# Side-chain replacements in a minibinder against an acyl carrier protein

The target is the acyl carrier protein from Alienimonas.

Target sequence: MTASQASPDAAHPAPAIRAFVHEQFPLAAQRDLSDDDSLLDSGAVDSLGILDLVGFLESRFEIQIADEDVVGEHFDSVAAMAEFVESKRAGI

Starting minibinder sequence: RDRLRRIFLRFLDEVEEELDEAGGEEDDEVIREARDLLRKMRKAIDDDPEFIRLLRRFKALIERRQ

Here is the predicted structure of the unmutated complex.
């Protein structure tokens, strides 16, 4: 198994979130930020970008994100968002 | 200590600078509405749900004009 595909589960959110982040926020791609790197501290994502991420996650993964869920703990990195999405989809 | 608060404050400063460059009180109602939302967002900076609600309104405003 190659390192590029650590899991065969295509339902994992991180690859899709990573792709969106790198396409929508050029600084994240230019700095080659990893899934664990802070998007907020790096300046790669701004305030409107946070809303774009919320909309993407809701649409792509068919979840609902309350305004109170929009906190740094969930949106600080690709990995954090992936974990948040998994918790929302598995919460039942 | 919330990293989003820092990002939100930076955003508000940048928007204010852009609005100042676009001009003052003219017949441009979009500029006026944007300034009003900016003022409300600054007042709501410590009210997270309210700030997010206002931010969504601001985004909708600029997307309608673009």

All structures and binding effects described here are computational predictions, not measurements.

## R3K/I52K/R56Y

Should R3K/I52K/R56Y be made in the starting design, recognition of the target is predicted to deteriorate sharply. Originally, binder R3 in helix 1 forms salt bridges with target D41 and D76. In helix 3, I52 rests against target D67 and V70, while R56 lies along target L51 and pairs with D67.

The variant cannot be placed reliably on the target, so its contacts are unknown. Lysine keeps the charge at position 3, but it brings a charge to the nonpolar contact at 52, and tyrosine cannot form the salt bridge at 56. Any of the replacements could contribute, and the starting design remains the running best.

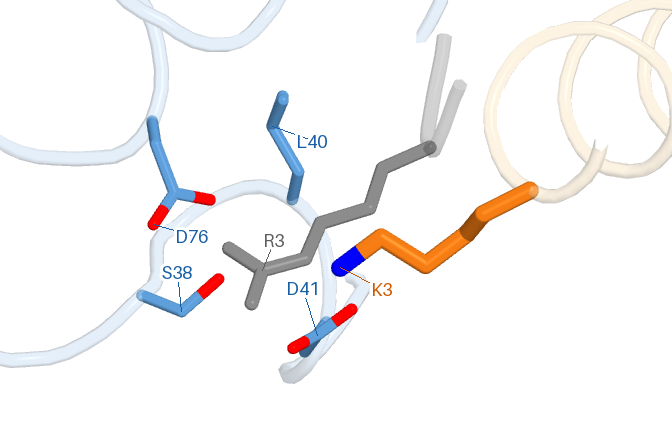
R3K near target S38, L40, D41 and D76, with the variant laid onto the earlier pose; in the close-ups, old side chains are gray, new ones orange and target residues blue. The close-ups each come from a single predicted structure, whose polar contacts are dashed; the text goes by what most predictions agree on, which may be fewer bonds.

## L4F/F8Y/K59E

The modeled complex suggests that L4F/F8Y/K59E, versus the running best, greatly loosens binding. Binder L4 normally nestles among target L40, I50, V71 and G72, and F8 touches target S47. In helix 3, K59 extends across target L48 and L51 and forms a salt bridge with D52.

No dependable binding arrangement emerges. Phenylalanine may crowd the site of L4, tyrosine adds a hydroxyl that needs a partner, and glutamate would turn attraction to target D52 into repulsion. These possibilities cannot be separated, and none of the replacements is kept.

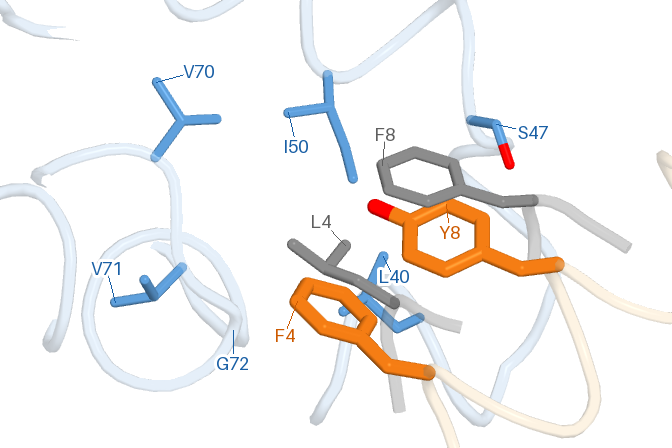
L4F and F8Y with target L40, S47, I50, V70, V71 and G72.

## L55H

Taken on its own, L55H appears in the model to disfavor binding strongly. Binder L55, in helix 3, covers target S47, L48 and L51, and with histidine there the binder's position becomes uncertain. A flat, polar ring is probably a poor substitute for an aliphatic side chain against the target's leucines. L55 is retained.

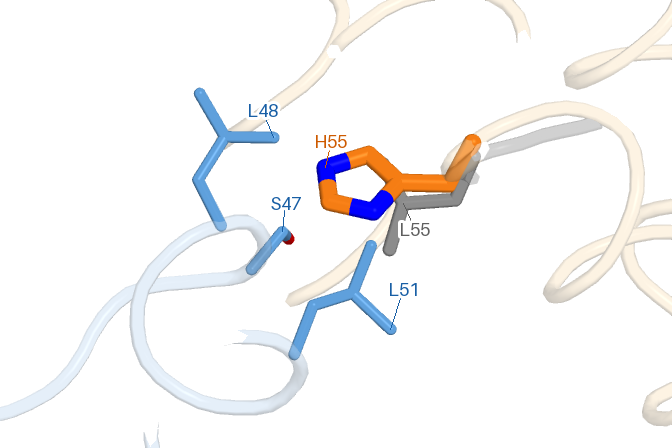
L55H beside target S47, L48 and L51, with the variant laid onto the earlier pose.

## D48S

The D48S variant is predicted to engage the target far more strongly than the running best does. Binder D48, in helix 3, has no persistent contact with the target, and serine only grazes target V70. Elsewhere, binder D2 gains a hydrogen bond to the backbone of target G72, and binder E63 no longer sits close to the like charge of target D52.

So light a touch by serine hardly explains the gain. Removing a negative charge near an acidic target may ease repulsion and let the binder settle more favorably. D48S is carried forward, and this variant becomes the running best.

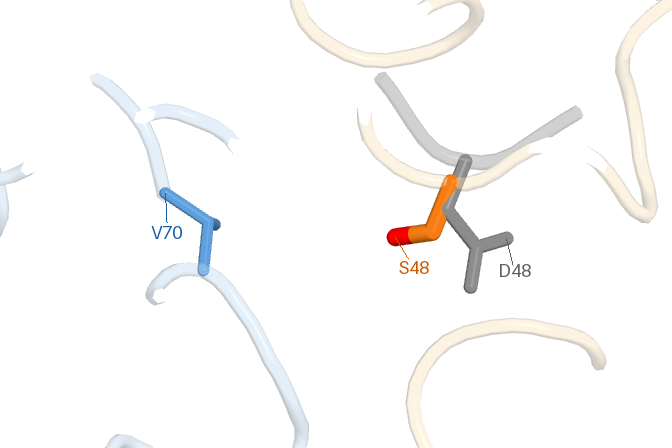
D48S beside target V70.

## P49A

Should P49A be made, recognition of the target is expected to continue essentially unaltered. Proline and alanine at this helix 3 position both lean against target E68, which suggests that the contact does not require the proline ring. The running best is unchanged.

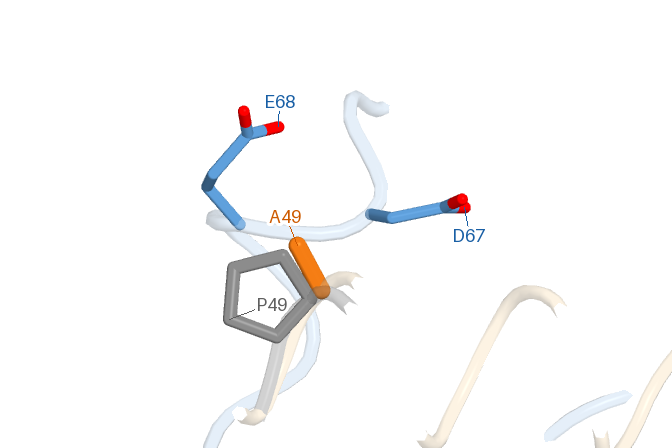
P49A with target D67 and E68.

## R35S

The modeled complex suggests that R35S does not appreciably change binding. Binder position 35 lies in helix 2, and neither arginine nor serine maintains contact with the target. A positive charge away from the interface seems to add little, even against an acidic partner. The replacement is not adopted.

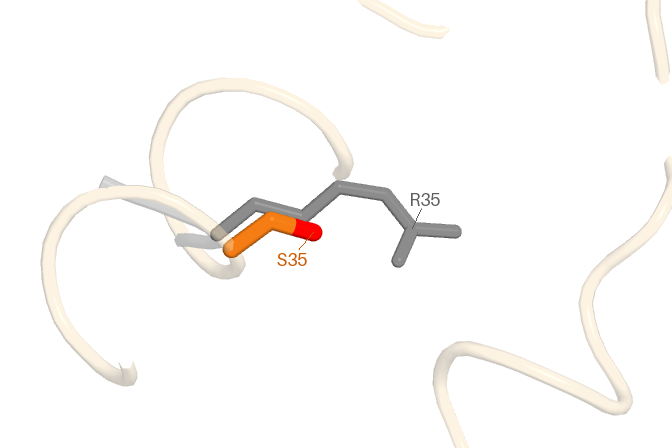
R35S, with no target residue near enough to be drawn.

## F11L

By itself, F11L appears highly unfavorable to predicted binding. Binder F11, in helix 1, spans target S47 and L48, whereas leucine reaches only S47. Binder L55 also loses its contact with target S47, and the hydrogen bond from binder D2 to target G72 disappears. Binder R3 makes closer contact with target D41, evidently without compensating.

Hydrophobic character alone therefore seems insufficient here. The broad aromatic ring probably covers target L48 and helps seat the surrounding interface. F11 stays.

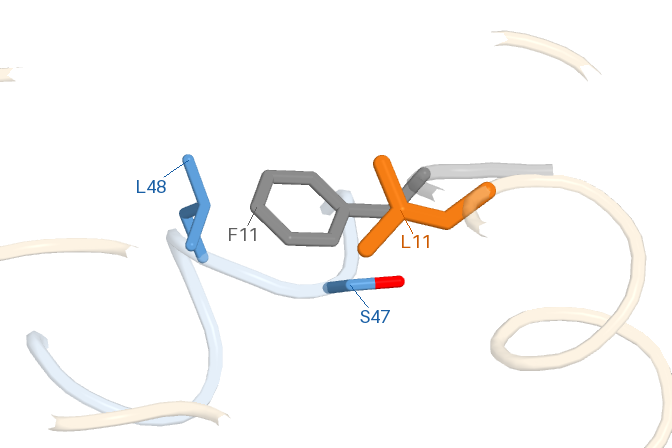
F11L with target S47 and L48.

## R3E

The R3E variant is computed to engage the target less strongly than the running best does. Arginine's salt bridges with target D41 and D76 give way to a glutamate resting against target L40, and binder D2 loses its hydrogen bond to target G72. The likely cause is the exchange of an attracting charge for a repelling one near these aspartates. R3 is kept.

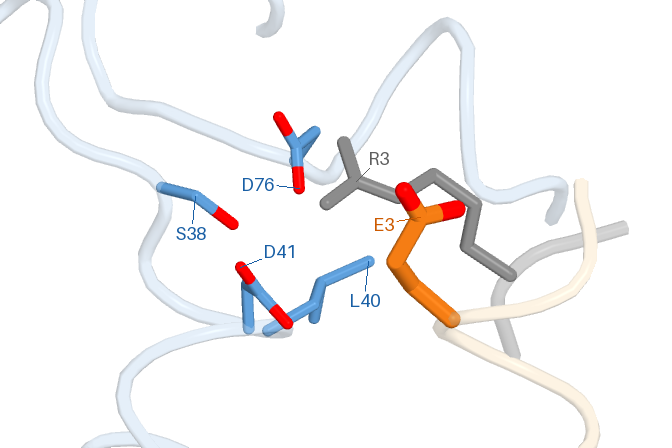
R3E among target S38, L40, D41 and D76.

## R3W/P49Q/K59A

Should R3W/P49Q/K59A be made, predicted recognition deteriorates severely. Binder W3 lies against target L40, G72 and D76 but cannot reproduce arginine's salt bridges. Q49 touches target D67 and hydrogen-bonds to E68, which proline only rested against. A59 scarcely reaches target L48 and L51 and lacks lysine's salt bridge with D52. In addition, binder L4 loses contact with target L40 and I50, and binder D2 loses its bond to target G72.

The new contacts seem unable to repay the lost charge pairs and the poorer seating of L4, although no single replacement can be blamed. All are discarded.

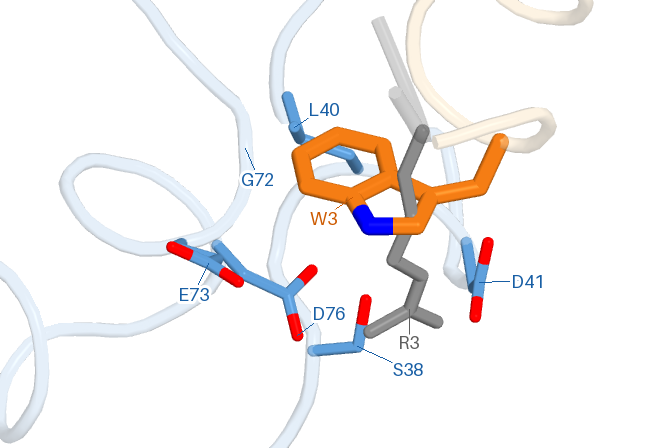
R3W with target S38, L40, D41, G72, E73 and D76.

## P49A/F51Y/K59R

The modeled complex suggests that P49A/F51Y/K59R, versus the running best, tightens binding. Binder F51, in helix 3, has no lasting target contact, but Y51 meets target S47 and hydrogen-bonds to it. A49 now touches target D67 as well as E68. R59 preserves lysine's contacts with target L48 and L51 and its salt bridge with D52. Binder I52 also reaches target L51, while a hydrogen bond between the backbone of binder I7 and target S47 is lost.

Because P49A alone is about neutral, the gain plausibly comes from the tyrosine hydroxyl, the broader charged group of arginine, or the combination. All three replacements join D48S in the new running best.

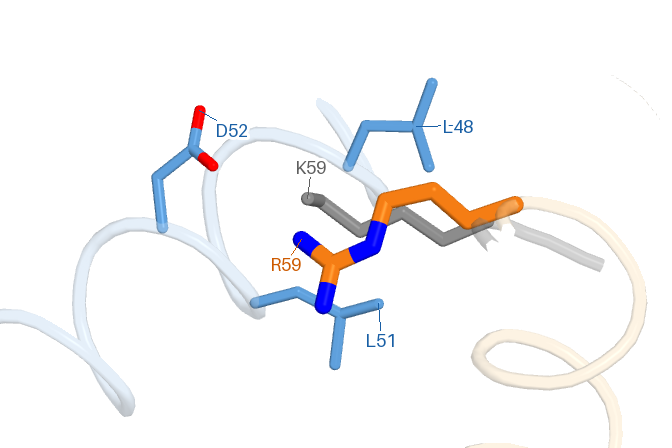
K59R with target L48, L51 and D52.

## R1S

Taken on its own, R1S appears roughly neutral for predicted binding. Arginine in the binder's N-terminal loop has no regular partner on the target, and serine merely brushes target G72. Binder R3 gains close contact with target L40 and D41, while binder L4 loses target V70. These small shifts may offset one another, and the replacement is not carried forward.

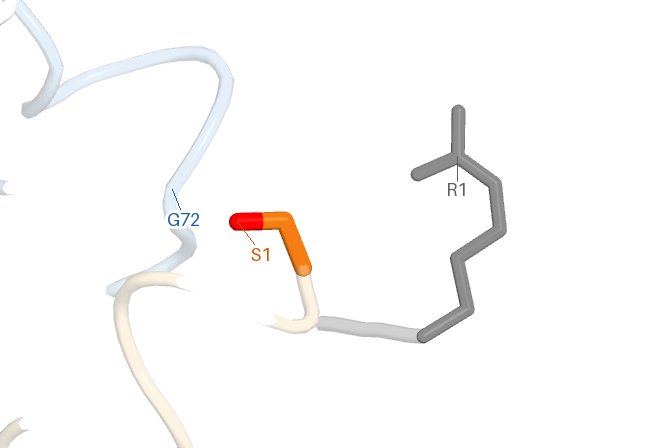
R1S near target G72, with the old binder laid onto the new pose.

## R3E/I7L/L55G

The R3E/I7L/L55G variant is expected to engage the target much less strongly than the running best does, and it has no well-defined position on the target. R3E, already unfavorable alone, removes the charge that pairs with target D41 and D76. I7L reshapes the helix 1 side chain facing target L40 and D46. L55G removes the side chain covering target S47, L48 and L51 and may destabilize helix 3.

The replacements at 3 and 55 could suffice to explain the loss, so little can be concluded about I7L. The running best stands.

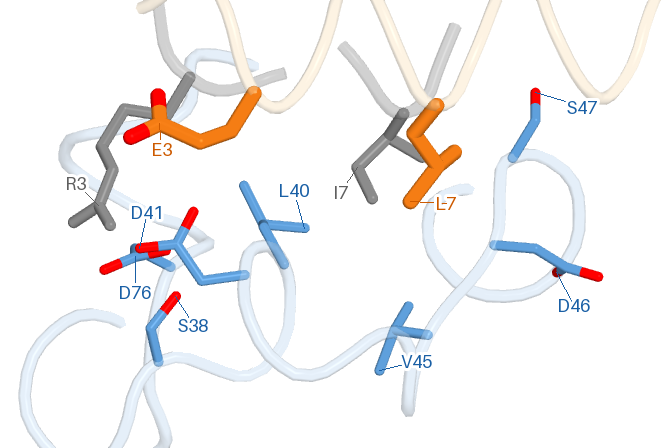
I7L and R3E with target S38, L40, D41, V45, D46, S47 and D76.

## R10P/L55R/R59K

Should R10P/L55R/R59K be made, recognition is predicted to deteriorate greatly. Binder R10 only skims target G43 and V45, but proline there could disrupt helix 1. L55R brings a charge to the surface formed by target S47, L48 and L51. R59K restores a lysine that, in earlier designs, contacts target L48, L51 and D52 just as arginine does.

No trustworthy complex is obtained. The first two replacements are the likelier causes, though neither is isolated, and the variant is set aside.

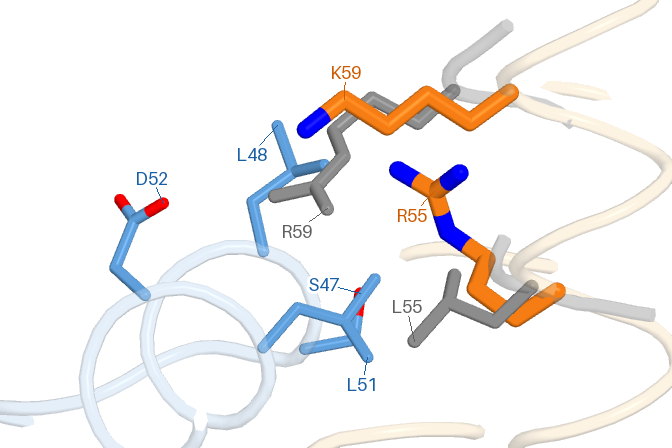
L55R and R59K with target S47, L48, L51 and D52.

## F8Y/F11K/R56H

The modeled complex suggests that F8Y/F11K/R56H loosens binding drastically, leaving the binder's placement unresolved. In the running best, binder F8 makes only marginal contact with target S47, F11 covers target D46, S47 and L48, and R56 lies against target L51 while pairing with D67.

Lysine lacks the aromatic surface that F11L suggests is important, and histidine is shorter than arginine and mostly uncharged. Both are plausible liabilities, while the effect of F8Y remains unknown. None is retained.

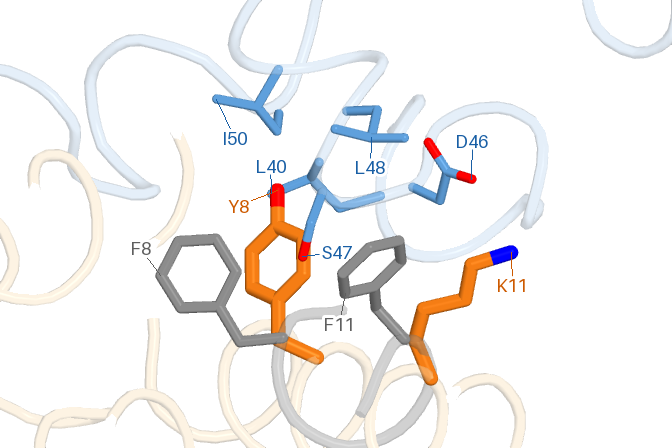
F8Y and F11K near target L40, D46, S47, L48 and I50, with the variant laid onto the earlier pose.

## Y51R

In isolation, Y51R appears to disfavor binding in the model. Binder Y51 both touches and hydrogen-bonds to target S47, whereas arginine gives up these interactions for glancing contact with target V70 and V71. The valines offer its charge no partner. This supports a useful role for tyrosine, without establishing how much F51Y contributes to the earlier gain. Y51 is kept.

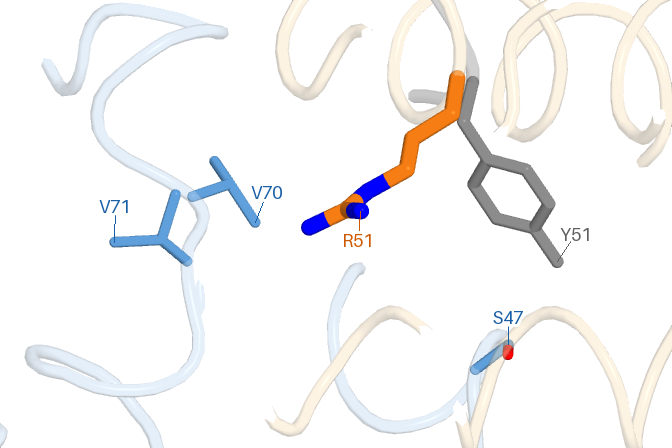
Y51R with target S47, V70 and V71.

## I7T

The I7T variant is predicted to engage the target about as strongly as the running best does. Binder I7 touches target L40 and D46, while the smaller threonine keeps only D46. Binder R3 gains contact with target L40 and D41, which may make up the difference. The running best retains I7.

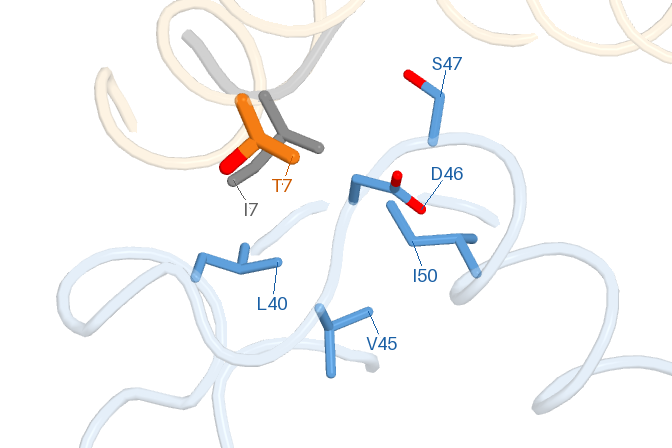
I7T with target L40, V45, D46, S47 and I50.

## The overall best design

The best design carries D48S/P49A/F51Y/K59R. It is predicted to bind far better than the starting design, and its interface is modeled with confidence.

Final sequence: RDRLRRIFLRFLDEVEEELDEAGGEEDDEVIREARDLLRKMRKAIDDSAEYIRLLRRFRALIERRQ

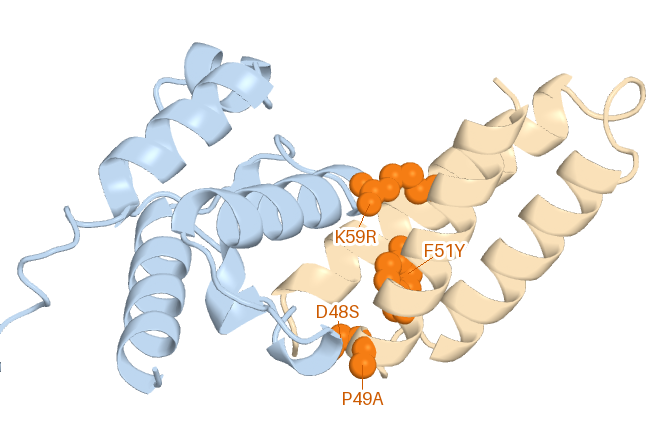
The whole final complex, with the target in pale blue, the binder in pale orange and side chains that differ from the start as orange spheres.

## What the target wants from a binder

The predictions favor a hydrophobic center supplied by binder helices 1 and 3. The clearest preferences are for aromatic F11, over target D46, S47 and L48, and aliphatic L55, over target S47, L48 and L51. Binder Y51 adds a ring and a hydrogen bond at target S47. Binder L4 occupies the patch of target L40, I50 and V70 to G72, and I52 meets target L51, D67 and V70, although neither is tested alone.

Around this center, the predictions favor long, positive side chains facing target aspartates: binder R3 with D41 and D76, R6 with D41, R56 with D67, and R59 with D52. Of these, only R3 is tested by a single replacement. Serine is strongly preferred to aspartate at binder position 48, while positions 1, 7, 35 and 49 tolerate the smaller residues tried.

The models argue against acidic residues at binder positions 3 and 48, a smaller side chain at 11, a polar one at 55, and arginine at 51. Added positive charge is not automatically useful, and appears to help where an acidic partner lies within reach.